Side-chain edits in a nanobody against a Kribbella PKD domain-containing protein

The target was a PKD domain-containing protein from Kribbella, possibly a single domain of it: MLAETKSVVFPGLTVKVQPKDRTLVNFENNVYTDDSKVSSTTVTLLGFPVEVQATPISYTWRFGDGTPALTTSTPGKASPGKEIIHKYLKRGNVRLTVTTNYAARYNVAGTGWQYVPGTVPITGPATPLAIHEAIPVLVDPER

The starting nanobody, numbered sequentially like the target: QVQLQESGGGLVQPGGSLRLSCAASGTNFFIVIMGWYRQAPGKERELVASITSNGFTTYAESVEGRFTISRDNVKNTLYLQMNSLKPEDTAMYYCRDILGGSWGQGTQVTVSS

Predicted starting complex, target first:
């Protein structure tokens, strides 16, 4: 009785950044993820259905510029709800990630939920961001 | 990421016993569901036994009553006690983190007179 067993993966979430794709040195950038949700899947193991549920409980943001990671209890919000703001102090290219920390529980054949001790950290794909310097433009000959 | 390393395979006569071990290492010690799979030559890899973090076990019908899966959460080690071995148990045995998808390298079990 062999069936191919699907692996179940806790979702890796993608950082969304505003403004998208590029920003300026010293500009306030809003970061968030809009995919955060309780995820549930069922695997069948040798005739036993096992429901697995993953609940996001915190988020660790890495901004790709050498600054310390920031951990929040919120996934952030798109503008105008801006909750998580980061400034870059140096031109260049960075890759942002968020690690979603999941609480996990499972239920074997409907017999009751069992909690996995600790959390399951899952890092999502990186989001590239280009940081440019503003170059002053002379608009007045007296200057 | 979880890294898995099996050991304990070998050559044994029919009716004999072996105990396989799988050492888990890496950044995740809370593996929800672990399993032993086997692959005989020319066949697909099949699930033989599974165990949850709280010790709930499942077994393929072909090994029920002969094999016992267990785990030691302190040592981060998964075991398969194989008793009353038969020639049809001959296979490469693999440890797997079922939800995470990671596989070990495998350990060969050969049951032959």
């Amino acid at each position: 009785m062999l069936a191919e067993t699907k692996s179940v993966v806790f979702p890796g979430l993608t950082v969304k950044v505003q403004p998208k794709d590029r920003t300026l040195v010293n500009f306030e950038n809003n970061v968030y993820t809009d995919d955060s949700k309780v995820s549930s899947t069922t695997v069948t193991l040798l005739g036993f259905p096992v429901e697995v549920q993953a609940t996001p409980i915190s988020y660790t943001w890495r901004f790709g510029d050498g600054t310390p990671a920031l951990t929040t209890s919120t996934p952030g919000k798109a503008s105008p709800g801006k909750e998580i703001i980061h400034k870059y102090l140096k031109r260049g290219n960075v890759r942002l990630t968020v690690t979603t920390n999941y609480a996990a529980r499972y239920n074997v054949a409907g017999t009751g939920w069992q909690y996995v001790p600790g959390t399951v950290p899952i890092t999502g794909p990186a989001t590239p961001l280009a940081i440019h310097e503003a170059i002053p433009v002379l608009v007045d000959p007296e200057r | 990421q979880v890294q898995l390393q099996e050991s304990g395979g070998g050559l044994v006569q029919p009716g004999g016993s072996l105990r396989l071990s799988c050492a888990a290492s890496g950044t995740n010690f809370f593996i929800v569901i672990m399993g032993w799979y086997r692959q005989a030559p020319g066949k697909e890899r099949e699930l033989v036994a599974s165990i949850t973090s709280n010790g709930f076990t499942t077994y393929a019908e072909s090994v029920e009553g002969r094999f016992t899966i267990s785990r030691d959460n302190v040592k981060n080690t998964l075991y398969l006690q194989m008793n009353s071995l038969k020639p049809e148990d001959t296979a490469m045995y693999y440890c797997r983190d079922i939800l995470g998808g990671s596989w070990g390298q495998g350990t060969q079990v050969t049951v032959s007179s």

All structures and effects on binding here were estimates from a structure prediction model, and none was measured.

The first variant tried I98F/G101V, and predicted binding to the target dropped. In the binder's CDR3, I98 had packed against the target's L45, while G101 had made no steady contact. Both edits added bulk, and the model could no longer place the binder with confidence, so neither could be blamed individually. The starting sequence remained the working design.

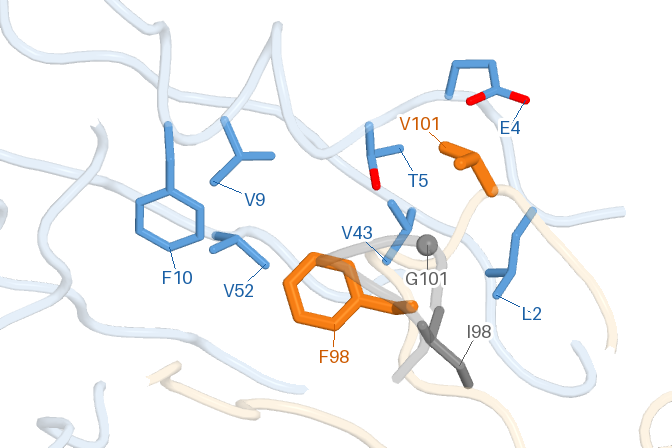
I98F/G101V near the target's T5, V9, F10, V43 and V52, with old side chains in gray, new ones in orange and target residues in blue. Here and below, any dashes link polar atoms that lie close in one sampled model; the description keeps to bonds found in a majority of the models.

Per the model, N28F/F56D/T58N/L99R probably impaired recognition of the target. The binder's N28 had no regular partner, but its F56 had rested on the target's V108, T58 on L46 and F48, and L99 on V52. No reliable pose emerged. Burying a polar or charged group against hydrocarbon costs it its water without supplying a replacement partner, and three of these edits risked that penalty.

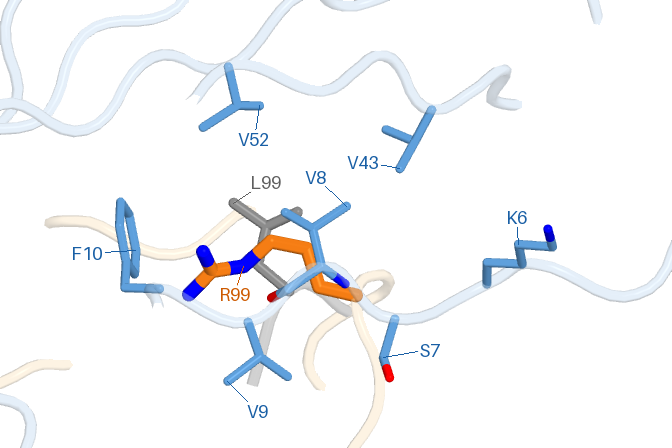
L99R laid onto the earlier pose, near the target's V9, F10, V43 and V52.

With F30L/Y59V/I98H/L99Y, the binder was predicted to grip the target less well. F30 in CDR1 had packed on the target's V116, and Y59 in CDR2 had only grazed the target's L46. In CDR3, rings bearing polar groups replaced the aliphatic side chains that met the target's L45 and V52. That may have been a poor match, but the pose was too uncertain to show which edit mattered.

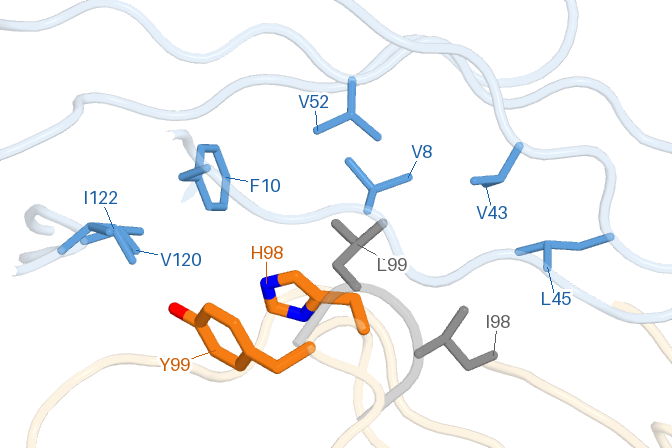
L99Y and I98H laid onto the earlier pose, near the target's F10, V43, L45 and V52.

The modelled interface for S53N was likely about as good as that of the working design. S53 in CDR2 had brushed the target's Y106 and V116, and the asparagine formed a hydrogen bond to Y106. However, the pose shifted and the binder's N54 stopped packing on that same tyrosine. The gain and loss may have cancelled, and the edit was not kept.

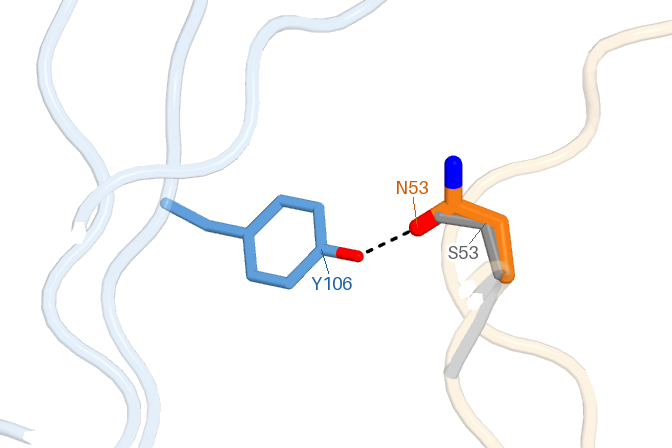
S53N beside the target's Y106, with the old binder laid onto the new pose.

The N28A/T58F/Y59I/L99S variant was dropped, since it was predicted to bind worse. The binder's N28 and Y59 had made little or no contact. T58F put a large ring where threonine had fitted against the target's L46 and F48, and L99S removed most of the side chain that met the target's V52. Crowding or lost packing could each have contributed, though there was no trustworthy pose to check.

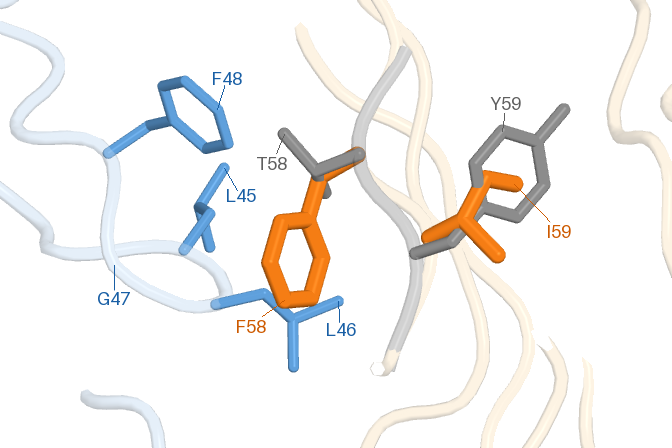
T58F and Y59I laid onto the earlier pose, near the target's L45, L46, G47 and F48.

The next variant tried I33E/G101L, and computed binding fell. I33 in CDR1 had packed on the target's L45, which offered a carboxylate no compensating charge or side-chain hydrogen bond. That mismatch was a plausible cause, but the leucine replacing the binder's noncontacting G101 could also have interfered. The model settled on no clear binding position.

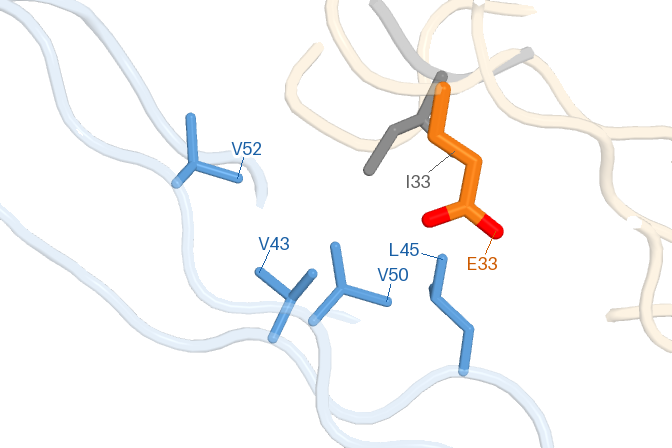
I33E laid onto the earlier pose, near the target's V43, L45, V50 and V52.

According to the model, F56N/L99F probably weakened recognition. The binder gave up the ring that lay on the target's V108 and gained one in place of the leucine touching the target's V52. Its placement became uncertain. Amide against valine was an unpromising pairing, and phenylalanine, although hydrophobic like leucine, may have had the wrong shape for its site.

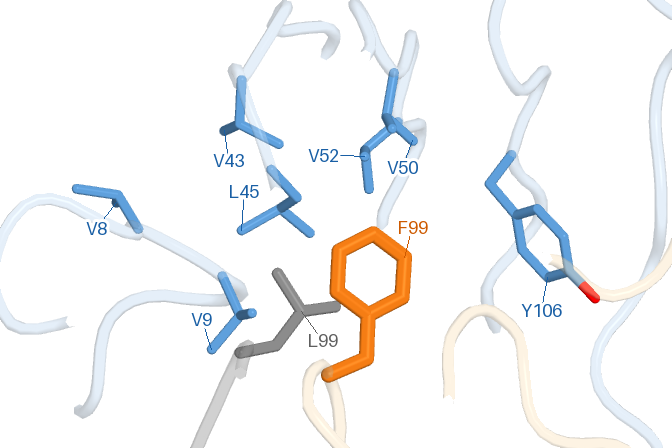
L99F near the target's V9, V43, L45, V50 and V52.

With I98R, the binder was expected to hold the target less firmly. This edit stood alone, so the effect belonged to position 98. A long, charged side chain replaced the isoleucine on the target's L45, and the model lost a dependable pose. Taken with the earlier phenylalanine and histidine variants, this suggested that the site suited a compact aliphatic group.

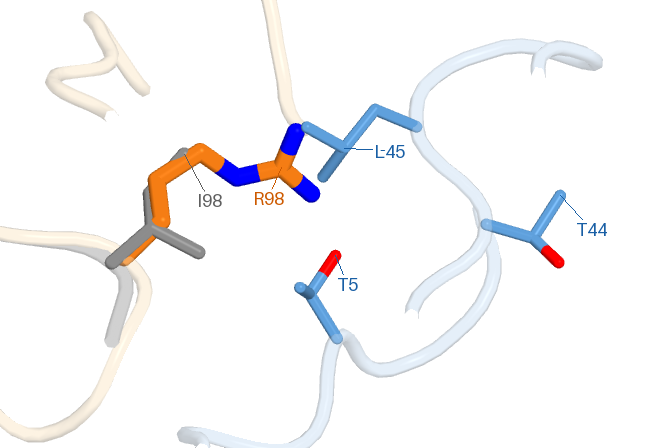
I98R laid onto the earlier pose, near the target's T5, T44 and L45.

The predicted interface for V32F/S53N/N54D/F56R was likely poorer than the working design's. The binder's V32 had packed on the target's Y106. Its N54 had packed there too, hydrogen-bonding to Y106 through both side chain and backbone, and also to the target's Q114. Aspartate lacks the amide's hydrogen-bond donor, and arginine at 56 brought charge toward the target's V108. No convincing pose remained. S53N had been neutral alone, which pointed toward the other edits or the combination.

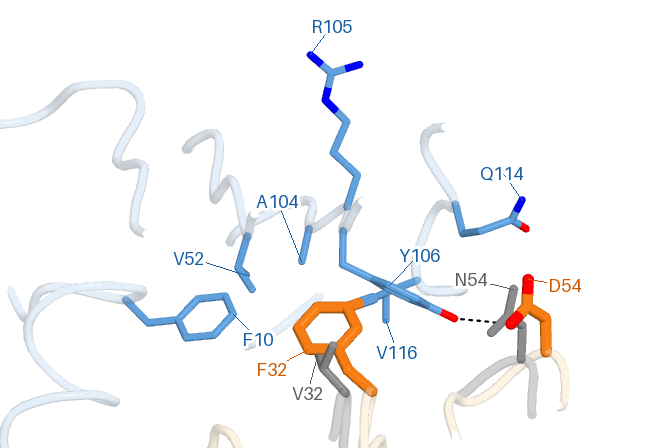
V32F and N54D near the target's F10, Y106, Q114 and V116.

The S53Y variant was a keeper, with far better predicted binding. Where serine had hardly reached the target, tyrosine packed on the target's V116 and P117. The pose shifted, and the binder's I33 gained a contact with the target's V50. Aromatic rings stack well against proline, so covering this nonpolar surface probably achieved what asparagine's hydrogen bond had not. This became the working design.

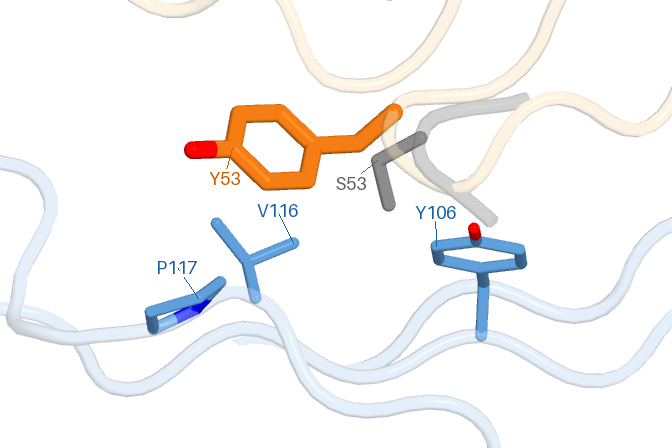
S53Y near the target's Y106, V116 and P117.

F30W/I98W was tried on that background, and modelled binding dropped sharply. The binder's F30 had by now been packing on the target's F10, V120 and I122, and tryptophan retained only V120. W98 reached the target's V43 and V52 as well as L45, but the pose moved. The binder's V32 lost the target's F10, and its N28 lost both packing on I122 and a hydrogen bond to the T123 backbone. The larger rings seemed to gain local contact at the expense of CDR1's fit.

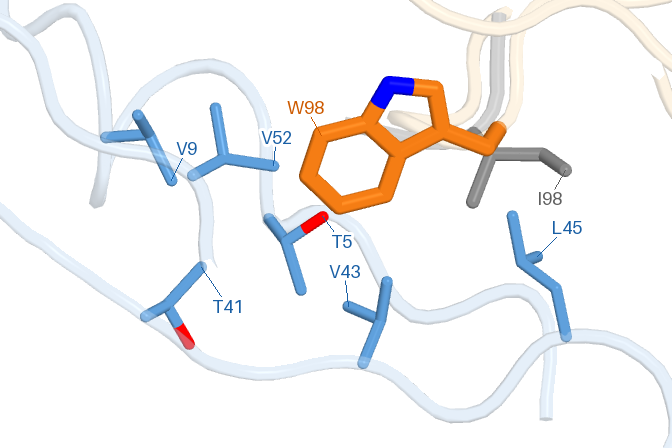
I98W near the target's V9, V43, L45 and V52.

Per the model, I33L/T52W/Y53E/T58K probably impaired recognition severely. The binder's T52 had packed on and hydrogen-bonded to the target's Y106, a role that the much larger tryptophan was unlikely to reproduce. I33L reshaped the side chain on the target's L45 and V50. Charges replaced both the ring on the target's V116 and P117 and the threonine on its L45, L46 and F48. Without a credible pose, these possible causes could not be separated.

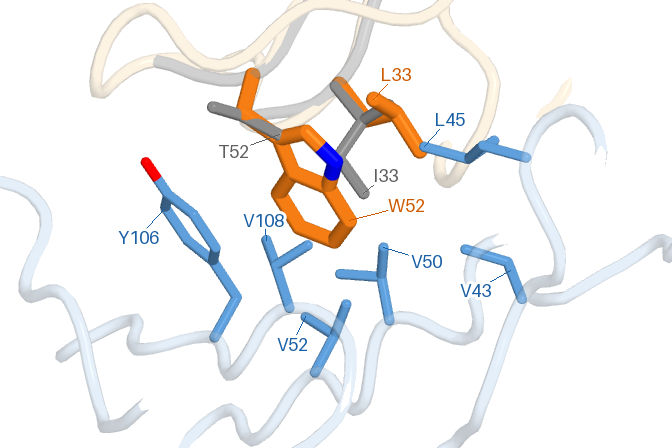
T52W and I33L laid onto the earlier pose, near the target's L45, V50, Y106 and V108.

With N28D/F30T/V32I/G100M, the binder was predicted to grip the target better, and all four edits entered the working design. G100 in CDR3 had merely skimmed the target's S7, whereas methionine packed on the target's F10 and I122. The binder's F30 had covered those residues, and the smaller T30 only lightly touched V116, T119 and V120. I32 kept valine's contacts with the target's F10, Y106 and V116. D28 still hydrogen-bonded to the target's T123 but no longer packed on I122, and the binder's N54 lost its bond to Q114. Methionine may have taken over space that phenylalanine vacated, although no edit was tested alone.

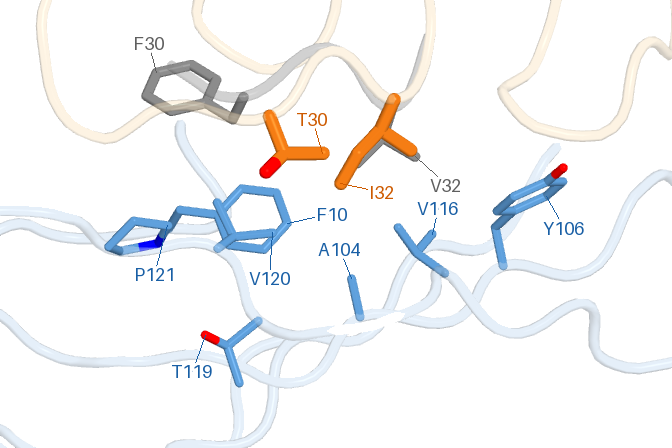
V32I and F30T near the target's F10, Y106, V116, T119 and V120.

The computed interface for I33A/T52H was likely much worse than that of the working design. Alanine cut back the binder side chain that met the target's L45, and histidine replaced the small hydroxyl-bearing residue bonded to the target's Y106. The model could not place this variant reliably. Either a cavity at 33 or crowding at 52 could have been responsible.

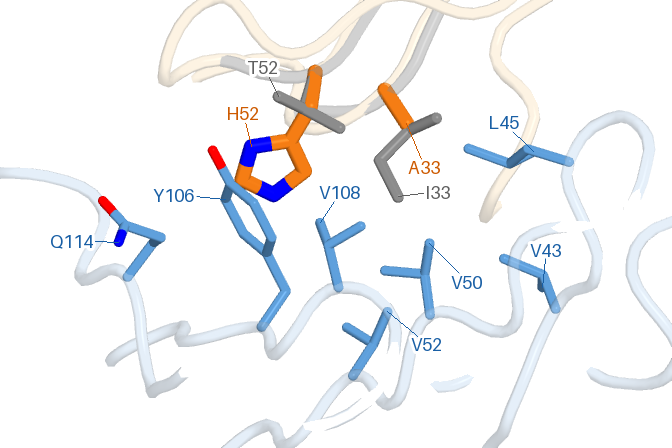
T52H and I33A laid onto the earlier pose, near the target's L45, V50, Y106 and V108.

The F56L/T58R variant was discarded, with far worse predicted binding. The binder's F56 had spanned the target's F48 and V108, but leucine kept only F48. R58 packed on the target's G47 and F48 and hydrogen-bonded to the G47 backbone, while threonine's contacts with L45 and L46 disappeared. The binder adopted a different pose, and the new bond apparently did not repay the lost hydrophobic packing.

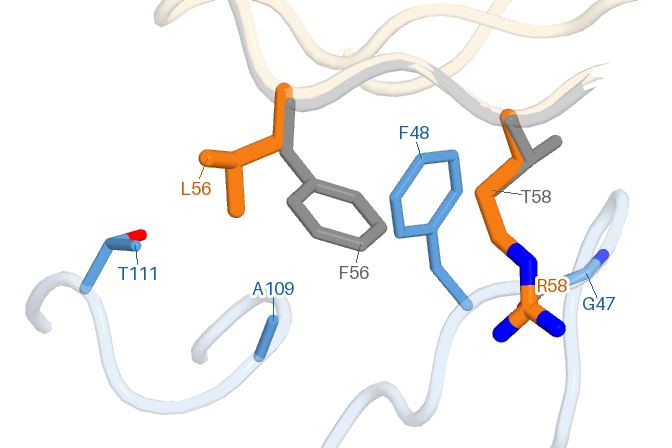
T58R and F56L near the target's G47, F48, A109 and T111, with the old binder laid onto the new pose.

F56V was tried alone, and binding fell, per the model. Valine lost the target's F48 and scarcely reached V108, and the binder's T58 also lost its contact with the target's L45. Since valine is itself nonpolar, the position appeared to need phenylalanine's reach and flat surface as well as its hydrophobicity. This agreed with every other replacement tried there.

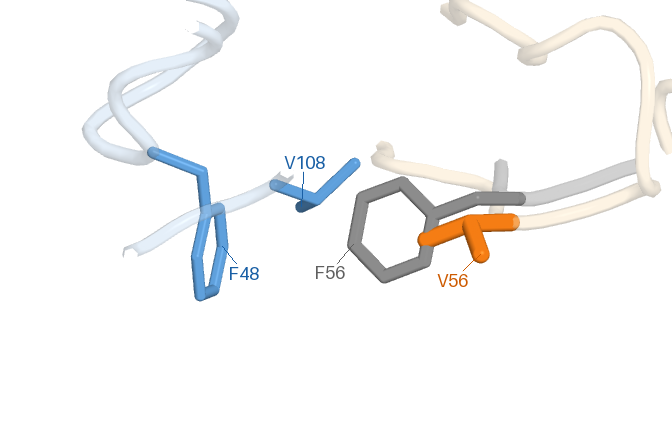
F56V beside the target's F48 and V108.

In the model, F29Y/M34L probably enhanced recognition, and both edits were carried forward. F29 in CDR1 had only glanced off the target's P121, while tyrosine packed on V120 and P121. The binder's T30 also gained a hydrogen bond to the backbone of the target's P117. Neither M34 nor L34 made steady contact with the target. The loop seemed better seated, but an indirect contribution from M34L could not be excluded.

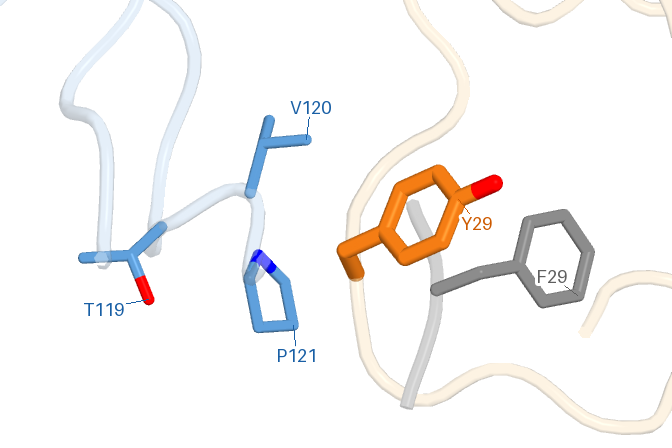
F29Y near the target's T119, V120 and P121, with the old binder laid onto the new pose.

This variant was the best overall, carrying N28D/F29Y/F30T/V32I/M34L/S53Y/G100M. It had a confidently modelled interface and far better predicted binding than the start.

Its sequence was: QVQLQESGGGLVQPGGSLRLSCAASGTDYTIIILGWYRQAPGKERELVASITYNGFTTYAESVEGRFTISRDNVKNTLYLQMNSLKPEDTAMYYCRDILMGSWGQGTQVTVSS

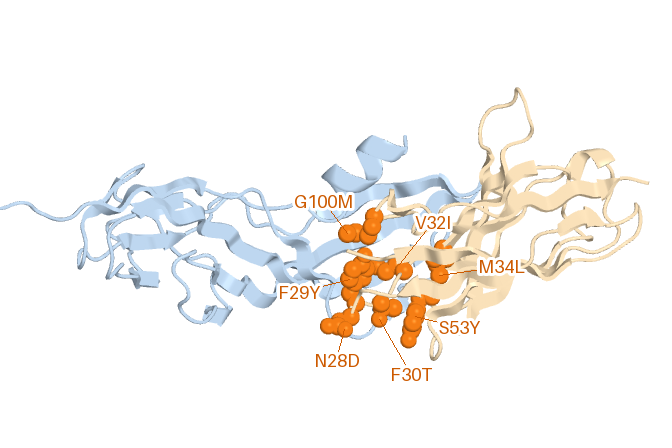
The whole final complex, with the target in pale blue, the binder in pale orange and side chains that differ from the start as orange spheres.

For this target, the predictions favored closely fitted, mostly nonpolar side chains around a few hydrogen bonds. They favored aromatic rings at binder position 53, on the target's P117, and at 56, across F48 and V108. Single edits supported both choices, as they did isoleucine over arginine at 98, on the target's L45.

Other preferences rested on combined edits and modelled contacts. The binder's small polar T52 and N54 bonded to the target's Y106, with I32 packed alongside. Its I33 met the target's L45, and T58 fitted against L45, L46 and F48. Aliphatic L99 covered the target's V9, F10, V43 and V52, while flexible M100 reached F10 and I122. In CDR1, Y29 lay on the target's V120 and P121, and T30 bonded to the P117 backbone. The framework's L47 and W103 added packing on the target's L46 and L2, respectively, but were never varied.

The predictions argued against charges facing the hydrophobic patches, against shrinking the side chains at 33 or 56, and against larger rings at 52, 58, 98 or 99. Added bulk was favored mainly where a small residue had fallen short of nonpolar target surface, and a new hydrogen bond brought no predicted gain when it came at the cost of more packing than it replaced.